The target was a BRCT domain-containing protein from an unclassified member of the Caudoviricetes, the tailed phages; the sequence used may be a single domain of it. The binder was a nanobody, numbered sequentially along its chain rather than by an antibody scheme.

Target: MTDVLSTPHIFKGKYIAITGVFELYTRYELQRAIKQLGGRVATVIDKRISFLLAGDDPGRRLVEAQRFGIRIVREDELIHLLGLKGHVSEIKTPDRQDP

Starting nanobody: QVQLQESGGGLVQAGGSLRLSCAASGSISSFNASGWYRQAPGKEREFVAGITRRGITLYADSVKGRFTISRDNAKNTVYLQMNSLKPEDTAVYYCAVTTVPRTRIRKILNGDEQYWGQGTQVTVSS

Computed backbone of the complex, before any changes:
């Protein structure tokens, strides 16, 4: 009860930047997820940023974020923050698969 | 063409353990995503566990903490260690894989895998 109504997602109201390449998500999917969770996507690394979502080969944006003390979120932590339950629906048998 | 063969199923007492194996053969260079799925009689098939090319593991809530997925890339084999088994784990377990790059998490969870095994029966008695 209280968790559903009174506990907004950690991204709500936050500026979040994205860098690097992710295995499970496209950049577009991450941007959409951030917005749906009430966050804002940032294109510039500065002191307003609360989180940097850092995939592979994050480049100098990682260094910049570290200078500002921004929290770095790698893909394995990101999966937990986005929540597997939000991605899971009832699994159906694929139409053409032969068990 | 890729062929998958599950093994390691069987009959086990509640609280026991089993280890499933899924060996791939045929025209495959590497897995991009692998998963285990199960189907109990009269129920829809459900996701159990998955592992990505980079080793990120995913588990259904019903098995988290009890089951462990792993992979041996040299053998093109995926494993599912099942501990603390319960009667509700009784099902046919299917291995599935894909070679498609950038397999998204939703596709893994929905069972949109490219190749499927024939299944192995796991029966957990009380």
């Amino acid at each position: 009860m209280t968790d559903v109504l009174s506990t907004p997602h950690i991204f709500k109201g936050k500026y979040i930047a994205i860098t690097g390449v992710f295995e499970l998500y496209t950049r577009y999917e991450l941007q959409r997820a951030i917005k749906q969770l009430g966050g804002r996507v940032a294109t510039v690394i500065d002191k307003r940023i609360s989180f940097l979502l850092a995939g592979d080969d994050p480049g100098r944006r990682l260094v910049e974020a570290q200078r500002f003390g921004i929290r770095i979120v790698r893909e394995d932590e990101l999966i937990h923050l986005l929540g597997l339950k939000g991605h899971v629906s009832e699994i159906k048998t694929p139409d053409r698969q032969d068990p | 063409q890729v062929q998958l063969q599950e093994s390691g199923g069987g009959l086990v007492q509640a609280g026991g353990s089993l280890r499933l194996s899924c060996a791939a053969s045929g025209s495959i260079s590497s897995f991009n995503a692998s998963g285990w799925y199960r189907q109990a009689p009269g129920k829809e098939r459900e996701f159990v566990a998955g592992i990505t090319r980079r080793g990120i593991t995913l588990y259904a809530d019903s098995v988290k903490g009890r089951f462990t997925i792993s992979r041996d890339n040299a053998k093109n084999t995926v494993y599912l260690q099942m501990n603390s088994l319960k009667p509700e784990d009784t099902a046919v377990y299917y291995c599935a894989v894909t070679t498609v790059p950038r397999t998204r998490i939703r596709k893994i969870l929905n069972g949109d895998e490219q190749y499927w095994g024939q299944g192995t029966q796991v029966t957990v008695s009380s």

The site on the target combined loop residues Val21 to Thr26, Val88 and Ser89 with helical residues Glu75, Asp76, Ile79, Leu84 and His87. All structures and effects described here are predictions from a structural model, plausible but never measured.

## Round 1: R54S/Y59H

The first mutations replaced Arg54 and Tyr59 in CDR2 of the starting nanobody, which had no reliable pose from which to read contacts. Computed binding went up, and the variant became the running best. Ser54 hydrogen-bonded to target Glu23 through both backbone and side chain, while His59 grazed target Leu84. A small hydroxyl donor plausibly suited the carboxylate, though the two mutations were not separated.

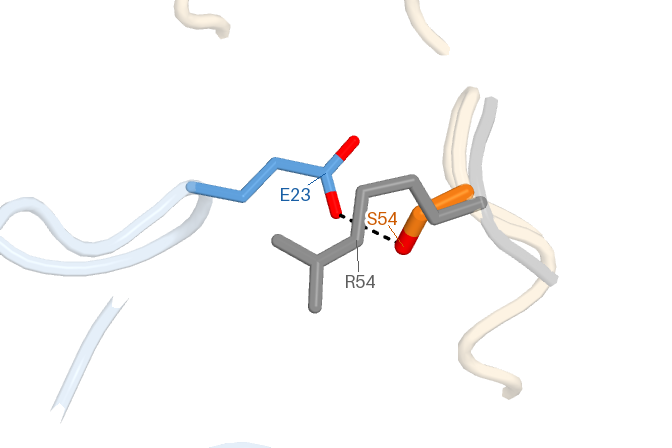
R54S near target Glu23, with the old binder laid onto the new pose; old side chains are gray, new ones orange and target residues blue. The close-ups each come from a single predicted structure, whose polar contacts are dashed; the text follows the consensus of the predictions, so the two can differ.

## Round 2: R53H/L58G/R104T

In CDR2, Arg53 had a backbone hydrogen bond to target Glu23, and Leu58 lay against Ile79. Arg104 in CDR3 bonded to the target backbone at Phe22 and Glu23 and stretched across Leu24, Tyr25 and Thr26. The calculation strongly disfavored replacing all three. No dependable pose remained, perhaps because glycine and threonine could not reach those surfaces.

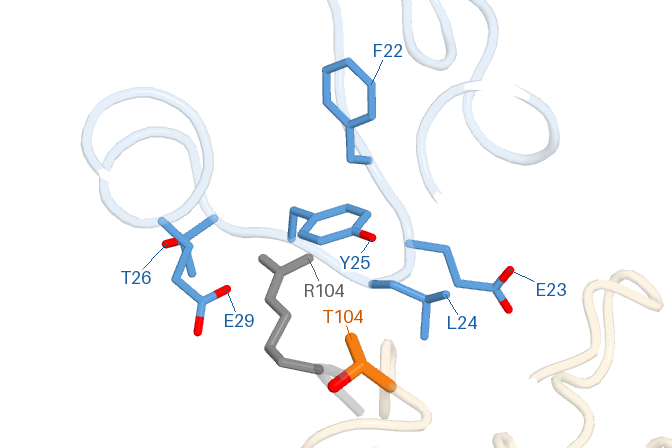
R104T laid onto the earlier pose, beside target Phe22 to Thr26.

## Round 3: D112E/E113M

Neither Asp112 nor Glu113, late in CDR3, had a lasting contact with the target. The pair of mutations was favored by the calculation and carried forward. Glu112 and Met113 also stayed off the target, so contacts did not explain the gain.

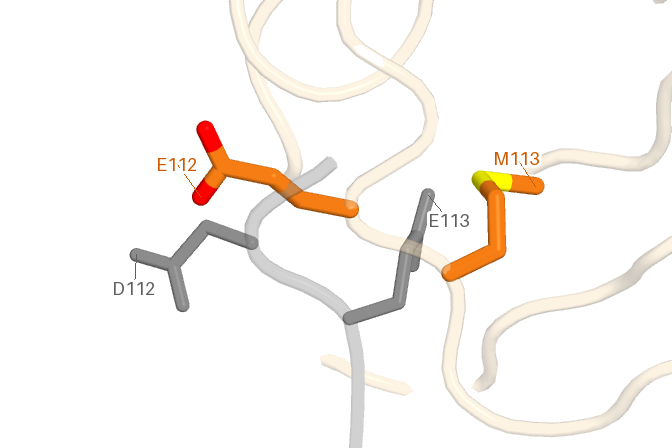
D112E/E113M, with no target residue close enough to draw.

## Round 4: I105Y/R106A

Ile105 in CDR3 shared a backbone-to-backbone hydrogen bond with target Leu24 and nestled against Leu24, Tyr25 and His87; Arg106 only brushed Glu29 and Thr93. Computed binding fell sharply. The variant had no trustworthy pose, possibly because tyrosine was too bulky for the isoleucine's niche, although losing the arginine may have contributed.

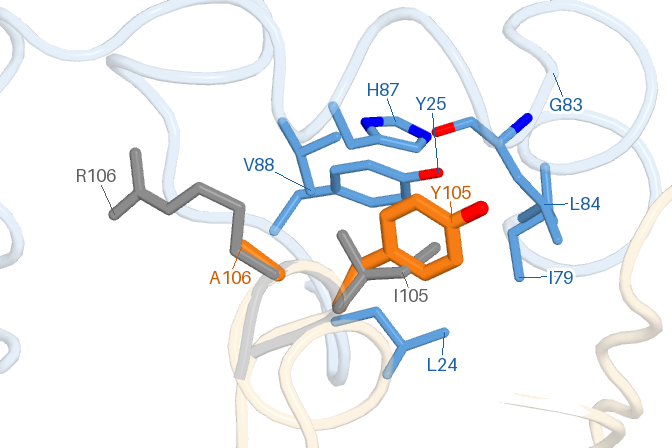
I105Y/R106A laid onto the earlier pose, near target Leu24, Tyr25 and His87.

## Round 5: R102Q/K107Y/L109T

Of these CDR3 residues, only Leu109 touched the target consistently, at Leu84 and Val88. The calculation disfavored the variant. Thr109 kept only Leu84, and in a shifted pose binder Ile105 reached Leu84 too, while Arg104 lost its backbone bonds and its contact with Leu24. Threonine probably covered the nonpolar patch less well than leucine.

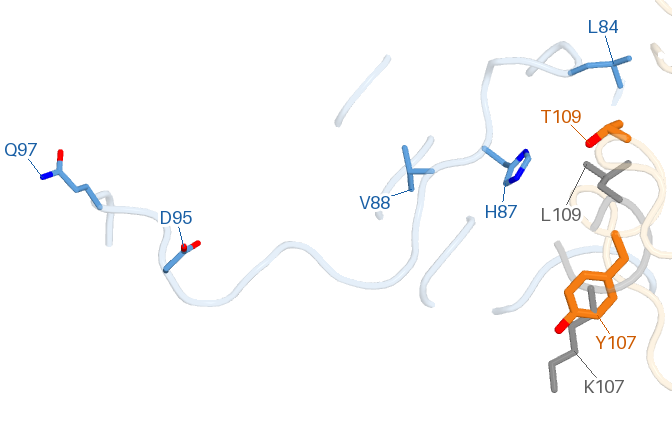
L109T and K107Y near target Leu84, His87 and Val88.

## Round 6: S34M

Ser34 in CDR1 made no regular contact with the target. With methionine there, computed binding was essentially unchanged, and the running best stood. Met34 did not engage the target either.

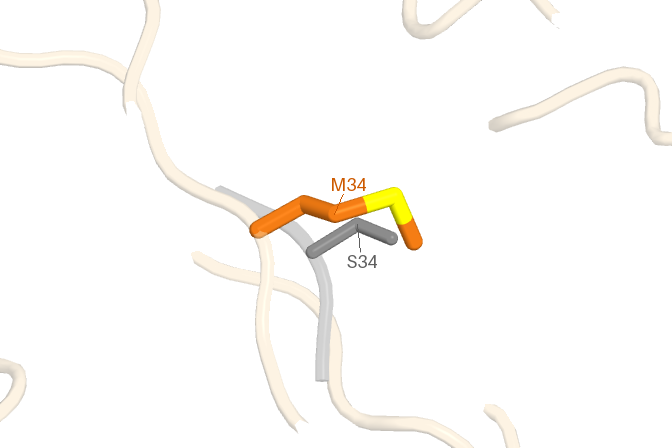
S34M, with no target residue within drawing range.

## Round 7: I28T/S34M/T98S

Ile28 and Ser34 in CDR1 and Thr98 in CDR3 all lacked persistent target contacts. This combination raised computed binding and became the running best. The new residues made none either, but binder Arg102 now rested on target Val21 and Glu23, while Ser54 lost its backbone bond to Glu23. An indirect adjustment of the loops was a possible cause; S34M alone had made no clear difference.

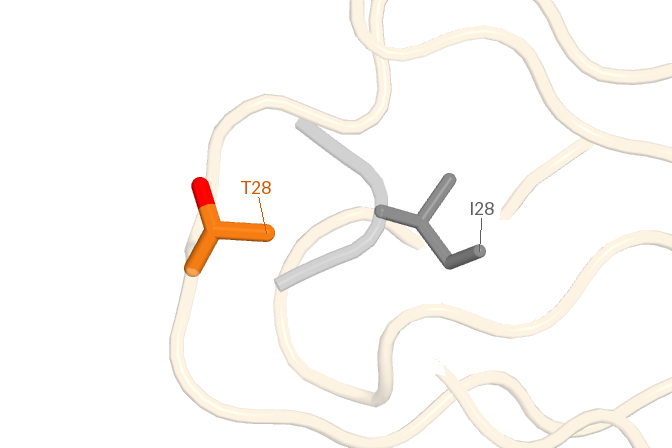
I28T, with the old binder laid onto the new pose and no target residue near enough to show.

## Round 8: R104L/E112S

Arg104 now bonded to the target backbone at Phe22, Glu23 and Tyr25 and lay over Leu24 to Thr26; Glu112 had no stable partner. Computed binding went down. Leu104 preserved the packing but not the hydrogen bonds, and Ser112 remained unengaged. Binder Arg102 left Val21 and bonded to the Phe22 backbone. Nonpolar contact apparently could not replace the guanidinium's donors.

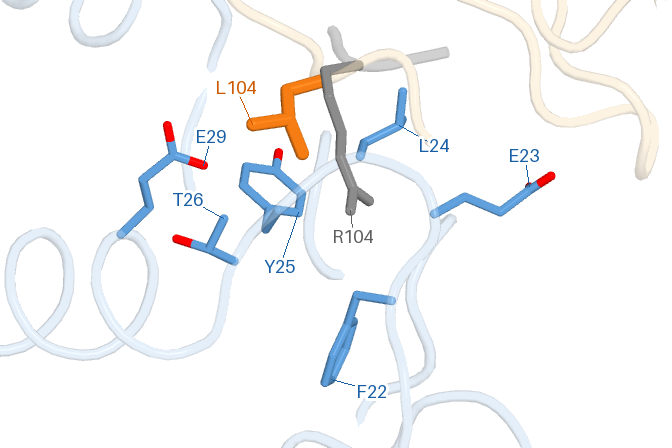
R104L against target Phe22 to Thr26.

## Round 9: T57L/R106N

Thr57 in CDR2 skimmed target Ile79, and Arg106 in CDR3 lightly touched Glu29, His87 and Ile91. The variant was disfavored by the calculation. Leu57 lost contact, and Asn106 retained only a slight touch on Glu29. The pose moved, giving binder Arg53 and Ser54 backbone bonds to Glu23 and bringing Ile56 against Leu24, so the contacts offered no clear explanation.

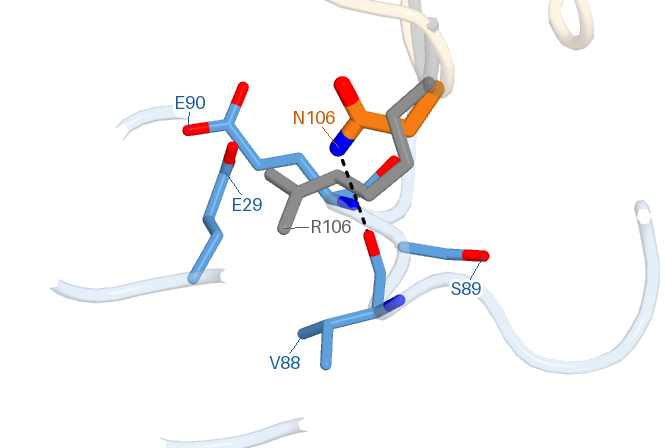
R106N near target Glu29 and Val88 to Glu90, with the old binder laid onto the new pose.

## Round 10: N32D

Asn32 in CDR1 had no enduring contact with the target. Aspartate brought computed binding up and was kept in the running best. Asp32 did not engage the target, but binder Ser54 regained its backbone bond to Glu23, suggesting an indirect effect on CDR2.

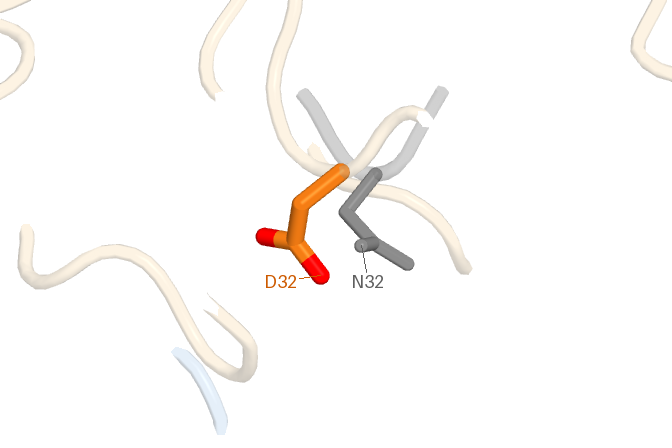
N32D, with no target residue close enough to appear.

## Round 11: I56F/R104S

Ile56 in CDR2 leaned on target Glu75, while Arg104 held the backbone of the Phe22 to Tyr25 loop. These mutations were heavily disfavored by the calculation. No reliable pose emerged. Serine was presumably too short to make the arginine's bonds, and phenylalanine may have crowded the helix.

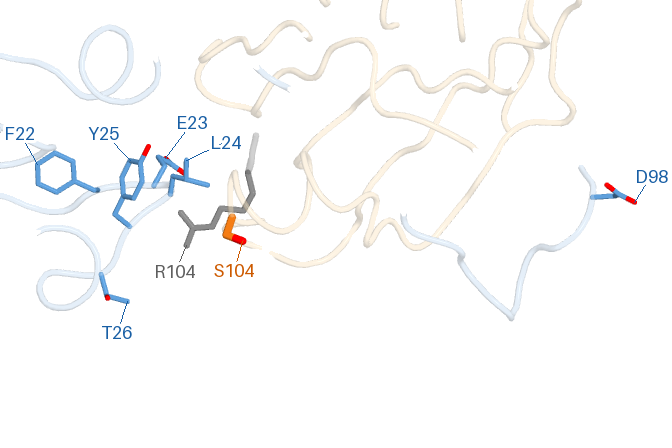
R104S beside target Phe22 to Thr26.

## Round 12: H59Y/R102G

His59 in CDR2 made only glancing contact with target Leu84, and Arg102 in CDR3 lay on Val21 and Glu23. Computed binding dropped steeply. In an altered pose, Tyr59 still grazed Leu84, but Gly102 merely brushed Glu23. Losing a long, positive side chain beside that glutamate was a likely cost, and glycine may also have loosened the loop.

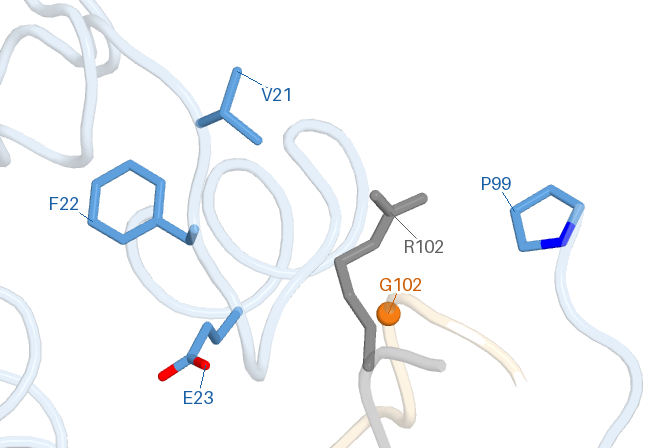
R102G near target Val21, Phe22 and Glu23.

## Round 13: T52Y/I105W

Thr52 in CDR2 hydrogen-bonded to target Glu23 and sat against Glu23 and Leu24. Ile105 paired with the Leu24 backbone and touched Leu24 and Tyr25. The calculation disfavored the two aromatics by a wide margin. The complex could no longer be placed with confidence, suggesting too little room for large rings at one or both positions.

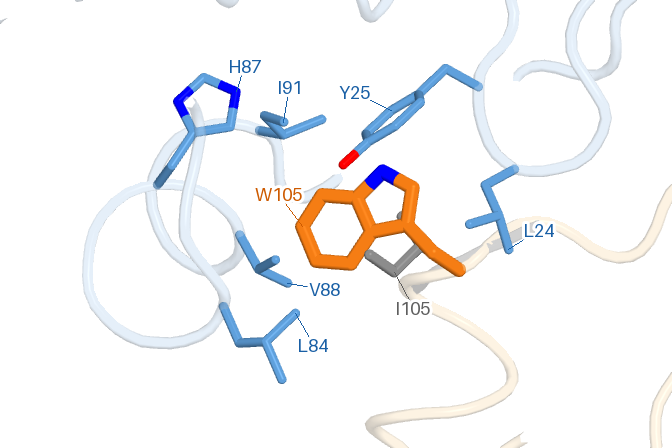
I105W laid onto the earlier pose, near target Leu24, Tyr25 and His87.

## Round 14: R102G/R106A

In CDR3, Arg102 covered target Val21 and Glu23, while Arg106 sat near the like charge of target Lys92. Computed binding went down a long way. Neither replacement held a target contact, and binder Arg104 lost its bond to the Tyr25 backbone. Any relief of repulsion seemed outweighed, and the resemblance to round 12 pointed toward the loss of Arg102.

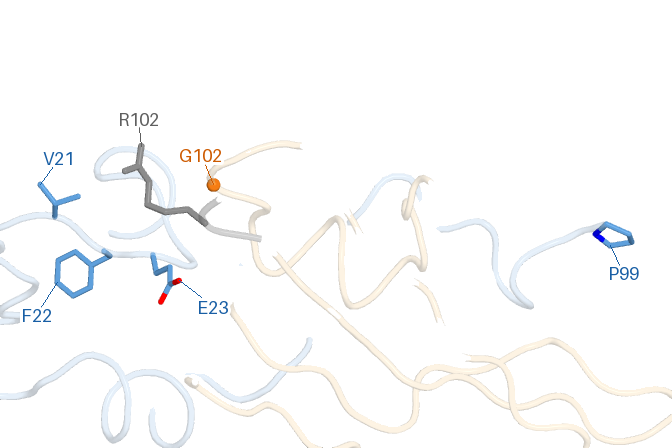
R102G alongside target Val21 to Glu23.

## Round 15: T57P/K107R

At this stage, neither Thr57 in CDR2 nor Lys107 in CDR3 touched the target consistently. The calculation favored the variant, which became the running best. Pro57 grazed target Ile79, Arg107 stayed unengaged, and binder Asn110 gained a hydrogen bond to the backbone of target Ser89. Proline may have stiffened CDR2, but its share of the gain was unknown.

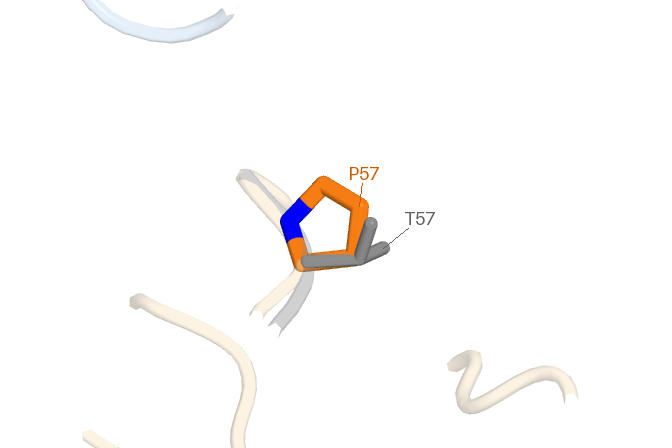
T57P, with no target residue near enough to draw.

## Round 16: L58G/R102I

Leu58 in CDR2 bridged target Leu24 and Ile79, and Arg102 in CDR3 rested on Val21 and Glu23. A large fall in computed binding followed. As with L58G in round 2, no credible pose was found. Glycine probably left the nonpolar patch uncovered, while isoleucine lacked the arginine's reach and charge.

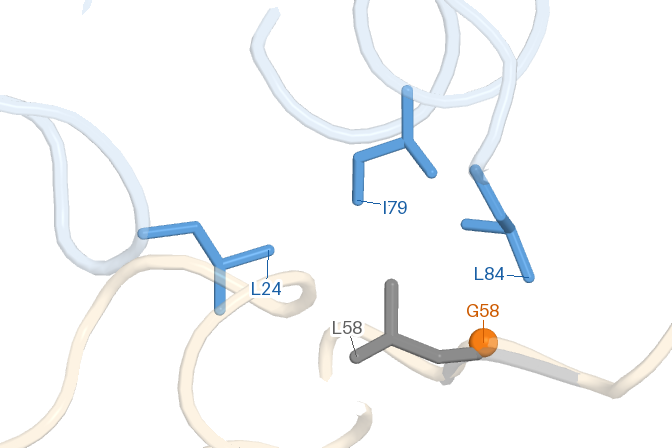
L58G laid onto the earlier pose, near target Leu24, Ile79 and Leu84.

## Round 17: T52R/T103Y/I108L

Thr52 in CDR2 bonded to target Glu23 and abutted Leu24. In CDR3, Thr103 brushed both residues and Ile108 brushed Leu24. The trio was strongly disfavored by the calculation. Its pose was uncertain. Arginine could in principle pair with Glu23, but, like tyrosine earlier, it may have been too large for position 52; the other mutations could share the blame.

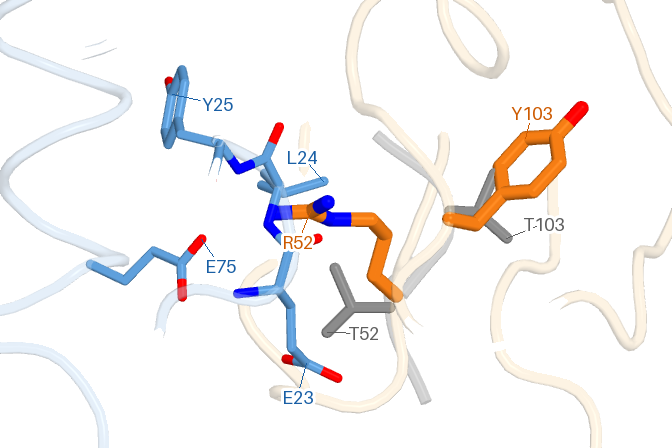
T52R and T103Y laid onto the earlier pose, near target Glu23, Leu24, Tyr25 and Glu75.

## Round 18: H59Y/I105Y/L109V

His59 in CDR2 skimmed target Leu84. In CDR3, Ile105 bonded to the Leu24 backbone and touched Leu24, Tyr25 and His87, while Leu109 covered Leu84, His87 and Val88. Computed binding declined greatly. The pose shifted: Tyr105 kept the backbone bond, Leu24 and Tyr25 but lost His87, Tyr59 and Val109 came away, and binder Asn110 lost its bond to Ser89. A bulkier residue at 105 and a shorter one at 109 likely pried this side of the interface open.

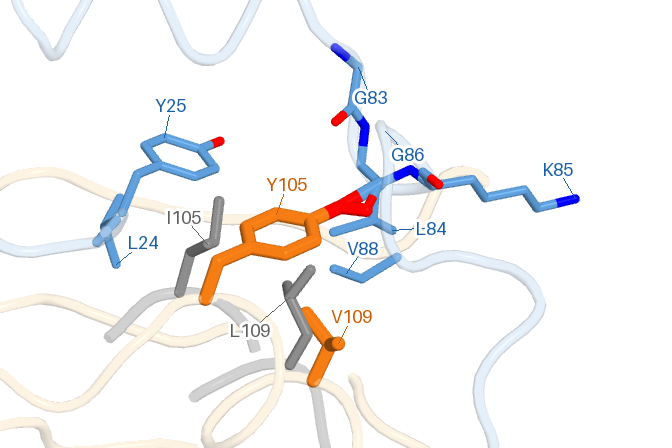
I105Y and L109V near target Leu24, Tyr25, Leu84 and Val88.

## What the predictions favored

The best design overall came from round 15 and carried I28T/N32D/S34M/R54S/T57P/Y59H/T98S/K107R/D112E/E113M. Its computed binding was far above that of the start, and its interface was modelled with confidence.

Final nanobody: QVQLQESGGGLVQAGGSLRLSCAASGSTSSFDAMGWYRQAPGKEREFVAGITRSGIPLHADSVKGRFTISRDNAKNTVYLQMNSLKPEDTAVYYCAVSTVPRTRIRRILNGEMQYWGQGTQVTVSS

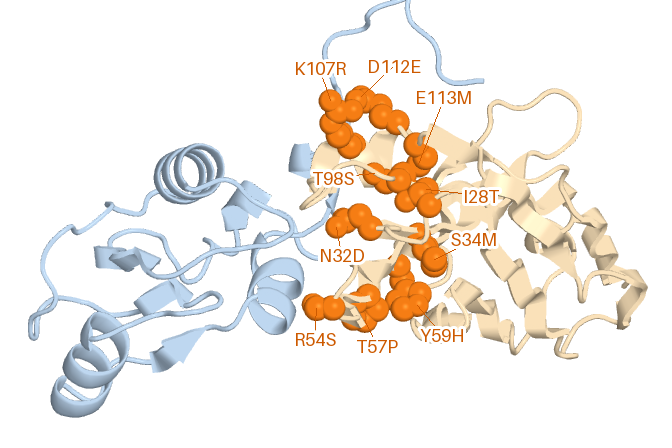
The final complex, with the target pale blue, the binder pale orange and side chains that differ from the start as orange spheres.

The predictions favored a binder that gripped the target's Val21 to Thr26 loop. Small hydroxyl residues at binder positions 52 and 54 bonded to Glu23. A long arginine at 102 covered Val21 and Glu23, another at 104 donated hydrogen bonds to the loop's backbone, and Ile105 combined backbone pairing with aliphatic packing around Leu24.

Beside that loop, the favored designs offered medium-sized aliphatic side chains: Ile56 on target Glu75 and Asp76, Leu58 on Leu24 and Ile79, and Leu109 on Leu84, His87 and Val88. Binder Arg106 against His87 and Asn110 bonded to Ser89 completed the edge.

Most mutations were tested in groups, so individual roles remained inferences. Gains came from positions with little or no prior contact. The predictions argued against bulky residues at 52 and 105, shorter ones at 58 and 109, and giving up the arginines at 102 and 104.